# Fitting a nanobody to an alphaproteobacterial tail protein

A tryptophan stands out in this binding site, its large ring next in sequence to a tyrosine on a strand near the target's C-terminus. The target is a tail protein from Alphaproteobacteria, possibly a single domain of it, and the binder is a 121-residue nanobody.

Target sequence: MITPGRLDLTVQRWSPFDYTIQLPVGIDFTGATAAMQARLYRDAPGEPILSLVNASSAGQGLSFTTETTDDIATSFLRIRINETTAEAILLNAGKAGADVVLAYDIHITGGGFAKTRWYEGALIVRAGATQ

Starting nanobody: QVQLQESGGGLVQPGGSLRLSCAASGRTPSNPQTSWFRQAPGKEREFVAVASGEAGLLFYADSVQGRFTVSRDDAKNTVYLQMNSLKPEDTAVYYCAISWLTVSTKARIYWGQGTQVTVSS

This is the structural model for those sequences.
């Protein structure tokens, strides 16, 4: 059983987001699929406010790389959000200038596991001045 | 320049308990990942458990789930493996490993020398 990692992420509006998670040593996530969604609250109905899936390039989404050191695989999960996507996240309650705090999690299928929640937390979208 | 010292292994009867320690010395980052592996005679090294320092992720191999628990004492720079309800199948050399992200696609891994756990009547 996996206890999901708690990881709060901060996205600065008006700039791109790029964050890398080191996945557990000894599990090879090569070829894994992943999905990350952010919503106003956990289990909120309807369409997610942010939805990321695998990306195979330097584009927006989730990507895996794996290295082998001492015959042990270590995989990395890169999370990328384009600045235009961050800019499009609406401020709830019409409160201009306020940060938006979303609930998110990350599901990964791979590494010998069925779809499982590996990470969860707050996705904090911070307002900015320079656009 | 990081060294790991495992301790707490020994001989125990089936159903018994042991607590392994993995103490790190030298310069470590603030949020290393600590893992436990084991190797039984004639078998491949296998993953036992991991505790992620950054996010608090905990994961256990199916064979030890519900019997083993990882915990940390950050003040002592030490990670523990509490092993309960031990079985003869748990007999192995137990290794700890510490790892952290050096660049976005590279990690550094340091290994301890191992501690023997023997479960027999």

Numbering runs sequentially along each chain, without an antibody scheme. Every structure and binding outcome here is a computer prediction, not a measurement.

At the start, the binder's CDR2 loop lies against that aromatic pair, Trp118 and Tyr119, and the target's N-terminus. CDR3 meets target Gln22, Glu67 and Phe76, while CDR1 and the framework cover the target loop around Val25. Each step is compared with the working design, the best so far. Substitutions always refer to the binder.

## 1. Positions 101, 103 and 104

In CDR3, Leu101 goes to Gln, Val103 to Arg and Ser104 to Arg. The variant is predicted to bind better and becomes the working design.

Ser104 only grazes the target, whereas the long, positive Arg104 forms a salt bridge with target Asp18 and packs on Thr20 and Arg78, despite the latter's like charge. Gln101 keeps leucine's contact with target Phe76 and adds a backbone hydrogen bond to Gln22. Position 103 makes no lasting contact either way. The salt bridge plausibly helps, but the three substitutions share the credit.

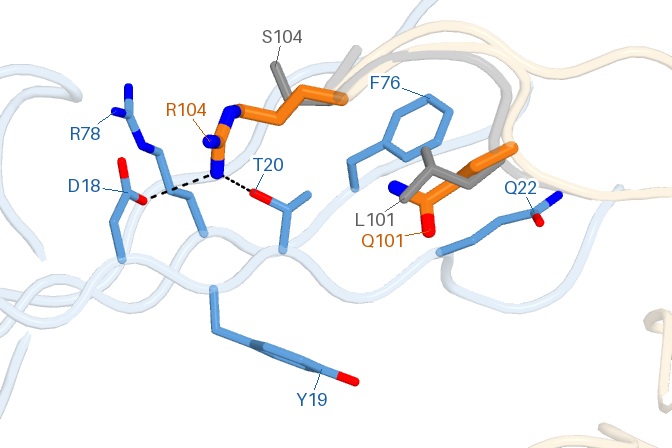
Leu101 to Gln and Ser104 to Arg near target Asp18, Gln22, Phe76 and Arg78, with old side chains gray, new ones orange and target residues blue. Only one of the repeated predictions is pictured each time, with dashes for its possible hydrogen bonds; the text counts only contacts that most of the models share.

## 2. Positions 53, 105 and 106

Gly53 to Arg in CDR2 is combined with Thr105 to Gly and Lys106 to Arg in CDR3. This ranks far lower and is dropped.

Glycine gives up Thr105's packing on target Thr65 and Phe76. Arg106, though still positive, loses lysine's salt bridge to target Glu67. Neither residue at 53 holds a contact, and the blame cannot yet be divided.

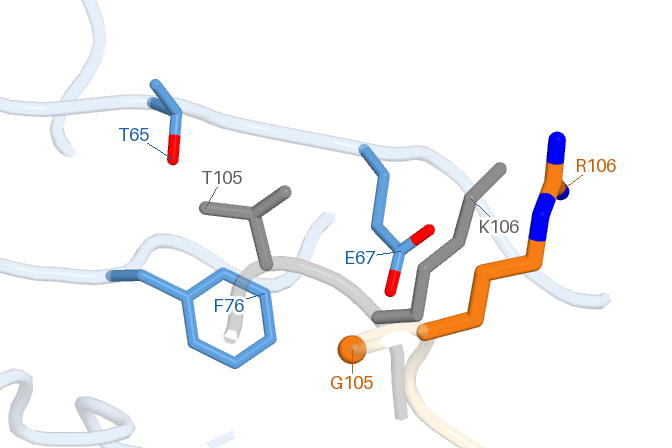
Thr105 to Gly and Lys106 to Arg beside target Thr65, Glu67 and Phe76.

## 3. Positions 105 and 106

Thr105 to Gly and Lys106 to Arg now come without the change at 53. They rank about level with the working design, which stays.

The same packing and salt bridge disappear, so these seem dispensable, perhaps offset by a new hydrogen bond from binder Gln101 to the backbone of target Thr20. The large drop in step 2 therefore depends on adding Arg53 to this variant.

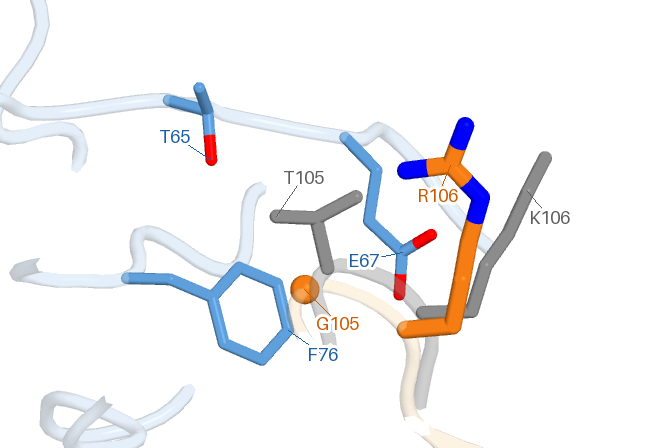
Thr105 to Gly and Lys106 to Arg with target Thr65, Glu67 and Phe76.

## 4. Positions 32 and 52

Pro32 to Asp in CDR1 and Ser52 to Gln in CDR2 are together predicted to stabilize the complex. Both are carried forward.

Serine makes no steady contact, but the longer glutamine hydrogen-bonds to target Tyr119 and the backbone of Gln22, linking two strands. Position 32 stays off the target. Gln52 is the more visible explanation, although an indirect effect of Asp32 remains possible.

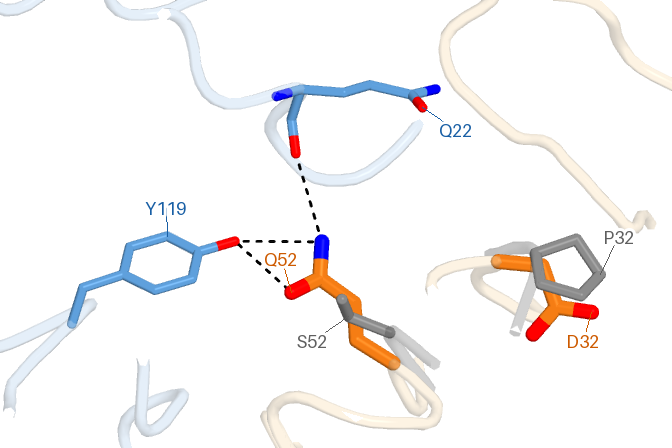
Ser52 to Gln and Pro32 to Asp, shown with target Gln22 and Tyr119.

## 5. Position 99

With Ser99 to Asp in CDR3, the nanobody is predicted to bind much worse, so serine stays.

Aspartate keeps the hydrogen bond to target Gln22 but presses a charge against nonpolar Val25, probably at the cost of shedding water. Farther along the binder's loop, Gln101 loses its backbone bond to Gln22 and Arg104 its salt bridge.

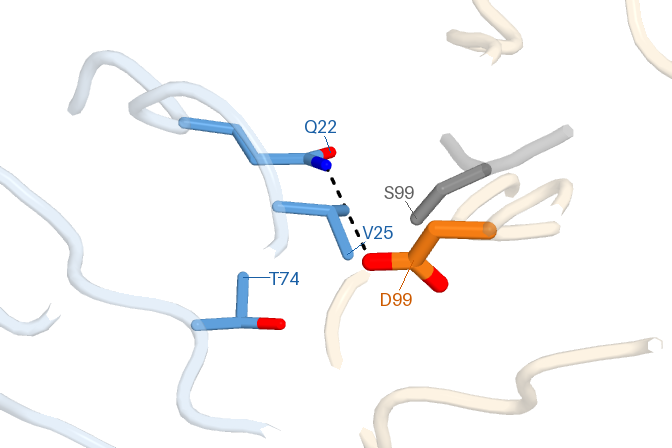
Ser99 to Asp among target Gln22, Val25 and Thr74.

## 6. Positions 33 and 52

Gln33 to Tyr in CDR1, paired with Gln52 to Met, leaves the ranking essentially unchanged. Neither is adopted.

Gln33 bonds to the backbone of target Leu23 and Val25. Tyrosine instead packs along target residues 22 to 24 and hydrogen-bonds to Tyr119 and the Gln22 backbone, the very partners that nonpolar Met52 abandons. One position appears to take over the other's job.

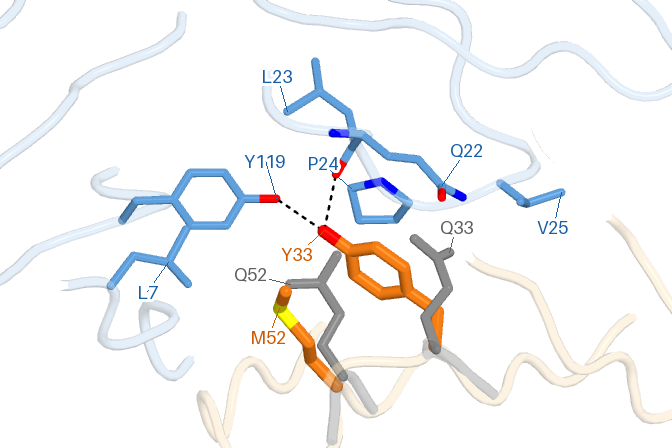
Gln33 to Tyr and Gln52 to Met near target Gln22, Leu23, Pro24 and Tyr119.

## 7. Position 101

Reverting Gln101 to Leu makes no clear difference to predicted binding, and glutamine remains.

Leucine also packs on target Phe76 and keeps the bond to Gln22, which uses the binder's backbone and needs no amide side chain. By inference, the gain in step 1 owes more to the arginines.

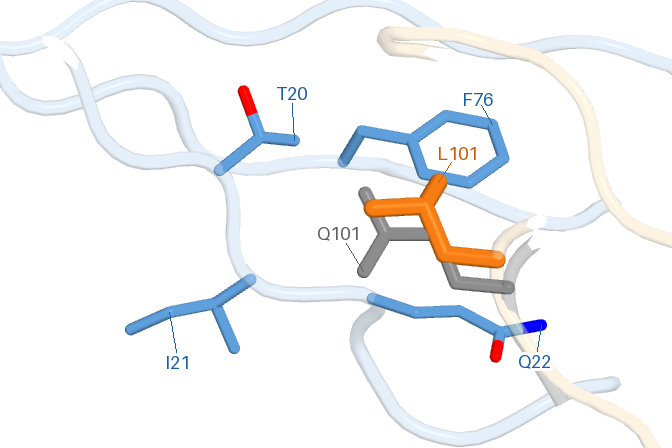
Gln101 to Leu beside target Thr20, Gln22 and Phe76.

## 8. Positions 56 and 99

Gly56 to Glu in CDR2 and Ser99 to Arg are predicted to destabilize the complex greatly, and are discarded.

Arg99 trades serine's bond to target Gln22 for packing on Val25, Thr74 and Phe76 and a salt bridge to Glu67. Binder Gln101 again loses its bond to Gln22. Position 99 may suit neither charge, though Glu56, which hardly reaches the target, could also disturb CDR2.

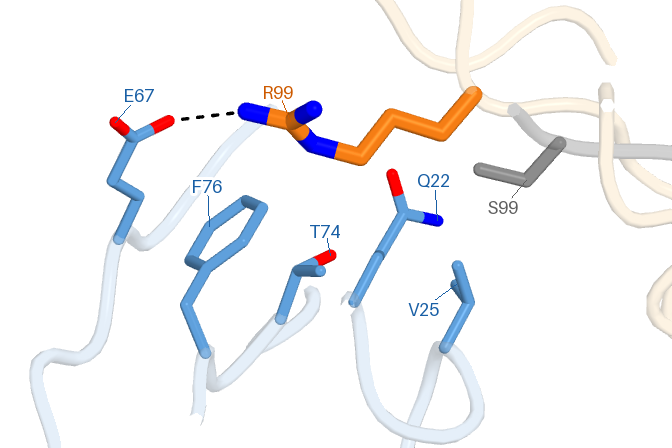
Ser99 to Arg among target Gln22, Val25, Glu67, Thr74 and Phe76.

## 9. Positions 56 and 58

Gly56 to Asn with Leu58 to Pro, both in CDR2, ranks far lower. The working design stands.

Leu58 packs on target Thr3 and pairs with it backbone to backbone. Proline lacks an amide hydrogen and restricts the chain, and the pairing vanishes, as does that between binder Ala55 and target Arg6. Asn56 finds no steady partner and may add strain.

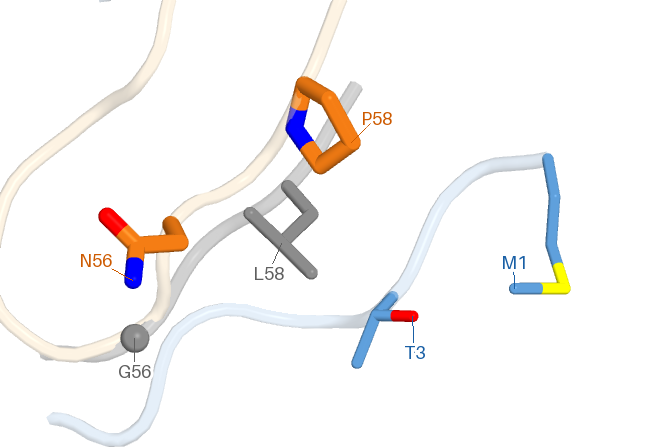
Leu58 to Pro and Gly56 to Asn near target Met1 and Thr3.

## 10. Positions 56, 57 and 59

Gly56 to Asn returns alongside Leu57 to Ile and Phe59 to Tyr. This CDR2 is predicted to bind far worse and is set aside.

Both Leu57 and Phe59 pack on target Trp118, and neither replacement does, although most of their other contacts survive. Isoleucine branches closer to the backbone and may fit less well. Asn56, again without a partner, is also a suspect.

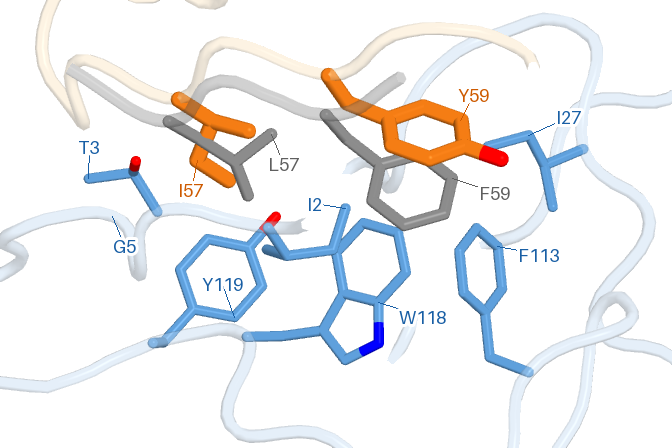
Leu57 to Ile and Phe59 to Tyr with target Ile2, Ile27, Phe113, Trp118 and Tyr119.

## 11. Positions 50, 57 and 107

Val50 to Arg and Leu57 to His in CDR2, with Ala107 to Ser in CDR3, rank much lower. None is kept.

His57 retains leucine's partners and adds hydrogen bonds to the backbone of target Gly5 and Trp118. Arg50 still packs on target Pro24, but brings a charge to a nonpolar contact. Ser107 loses alanine's backbone bond to target Glu67 and its packing on Phe76. The new bonds may not repay making all three positions polar.

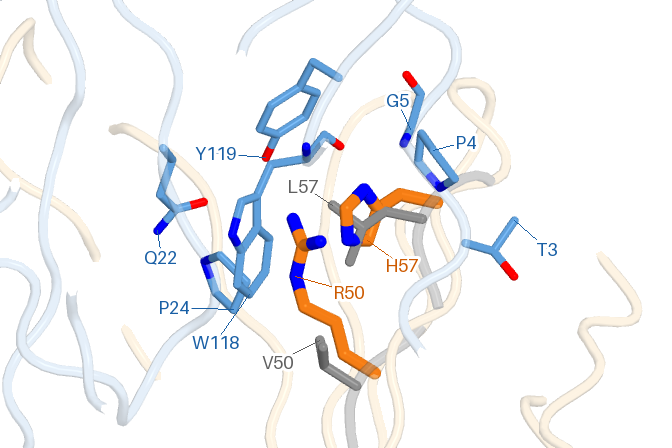
Leu57 to His and Val50 to Arg near target Gly5, Pro24, Trp118 and Tyr119.

## 12. Positions 52, 59 and 109

Gln52 to Tyr, Phe59 to Asp and, in CDR3, Ile109 to Gln are predicted to bind far worse and are rejected.

The variant has no reliable modelled placement, so only the old contacts can guide us. Phe59 sits among target Ile2, Ile27, Phe113 and Trp118, a hydrophobic cluster likely to disfavor aspartate. Gln52's hydrogen bonds are also at risk, while Ile109 has little contact to lose.

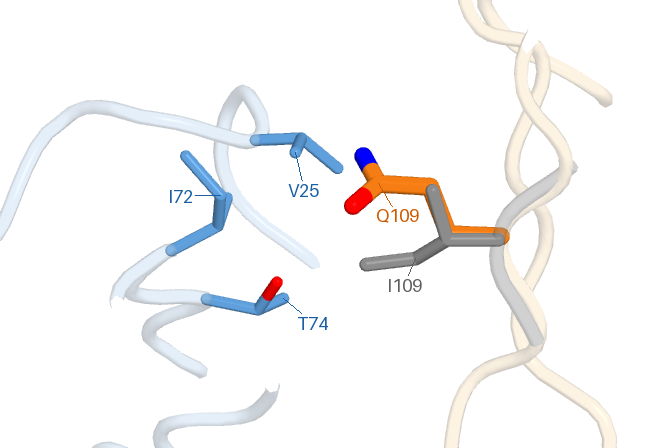
Ile109 to Gln near target Val25, Ile72 and Thr74, with the variant laid onto the earlier design's pose.

## 13. Position 53

Gly53 to Arg, now alone, ranks higher and joins the working design.

Like glycine, the arginine has no steady target contact, so direct interactions do not explain the gain. It may adjust the binder's loops, since Gln33 gains contacts with target Gln22 and Val25, and Ala55 with Leu7. The contrast with step 2 suggests that its effect depends on the surrounding sequence.

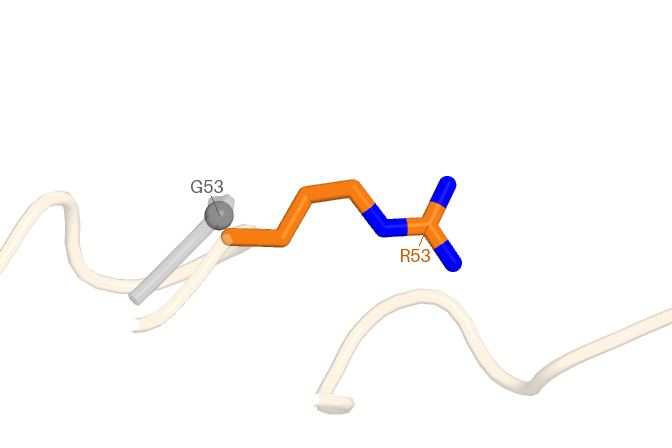
Gly53 to Arg, with no target residue close enough to be drawn.

## 14. Positions 105 and 109

Thr105 to Ser and Ile109 to Tyr leave predicted binding about the same and are not retained.

Ser105 swaps packing on target Thr65 for a hydrogen bond. Tyr109 extends beyond isoleucine's contact with target Thr69 to Val25, Thr74 and Glu67, and hydrogen-bonds to the last. Binder Lys106 meanwhile loses its salt bridge to Glu67, so gains and losses may cancel.

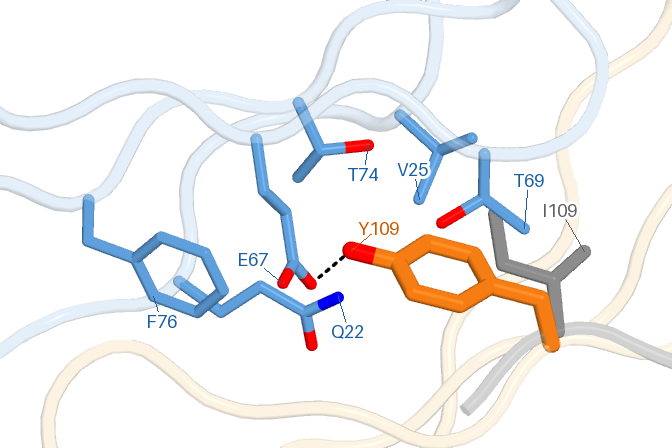
Ile109 to Tyr among target Val25, Glu67, Thr69 and Thr74.

## 15. Position 59

On its own, Phe59 to Tyr ranks much like the working design, which keeps phenylalanine.

The ring still packs on target Ile2, Ile27 and Phe113, and losing Trp118 has no evident cost. This points to Asn56 or Ile57 as the likelier trouble in step 10.

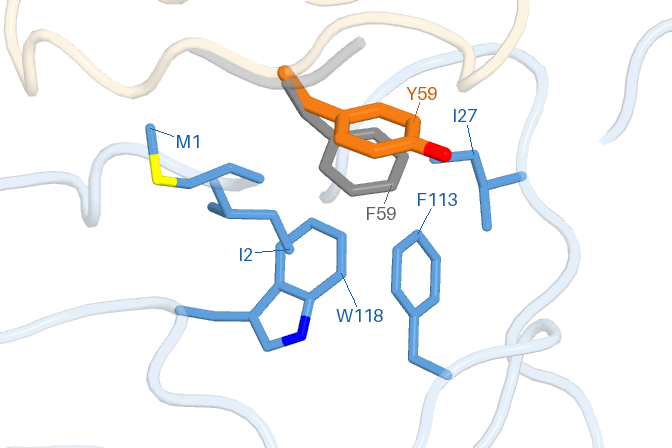
Phe59 to Tyr beside target Ile2, Ile27, Phe113 and Trp118.

## 16. Positions 56, 59 and 99

Gly56 to Ala, Phe59 to Tyr and Ser99 to Gln are predicted neither to stabilize nor to destabilize the complex appreciably. The working design is unchanged.

Ala56 loses glycine's faint contacts, and Tyr59 packs as in step 15. Gln99 hydrogen-bonds to target Thr74 instead of Gln22. Its tolerance here suggests that charge, more than size, is the difficulty at 99.

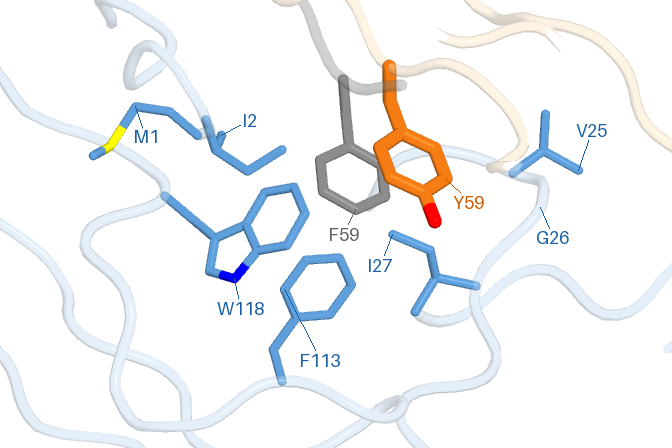
Phe59 to Tyr with target Ile2, Ile27, Phe113 and Trp118.

## What the target favors

The best design comes from step 13 and carries Asp32, Gln52, Arg53, Gln101, Arg103 and Arg104. It is predicted to bind far better than the start, with a confidently modelled interface.

Final nanobody: QVQLQESGGGLVQPGGSLRLSCAASGRTPSNDQTSWFRQAPGKEREFVAVAQREAGLLFYADSVQGRFTVSRDDAKNTVYLQMNSLKPEDTAVYYCAISWQTRRTKARIYWGQGTQVTVSS

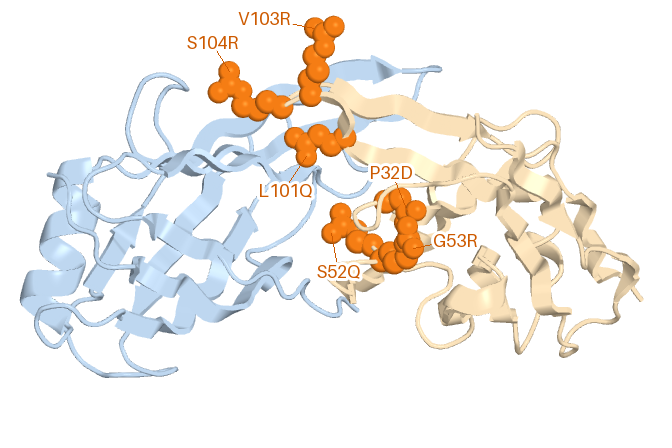
The final complex, with the target pale blue, the binder pale orange and side chains that differ from the start as orange spheres.

In CDR2, the predictions favor an aromatic ring at 59 for the target's hydrophobic cluster, leucine at 57 against Trp118 and Tyr119, and backbone pairing from 55 and 58 to the target's N-terminus. Target Tyr119 and the Gln22 backbone suit a neutral hydrogen-bonding partner, such as binder Gln52. Framework Phe37 and Trp111 cover target Ile72, though neither is varied here.

In CDR3, the predictions favor an uncharged polar residue at 99, glutamine or leucine at 101 over target Phe76, and probably arginine at 104 facing Asp18. Positions 105, 106 and 109 look more forgiving, and Arg53 helps only in context.

The predictions argue against aspartate at 99. With less certainty, because these come in combinations, they also disfavor arginine at 50 or 99, aspartate at 59, proline at 58 and anything larger than alanine at 56. Extra hydrogen bonds or salt bridges do not reliably raise the ranking when existing contacts are lost to make them.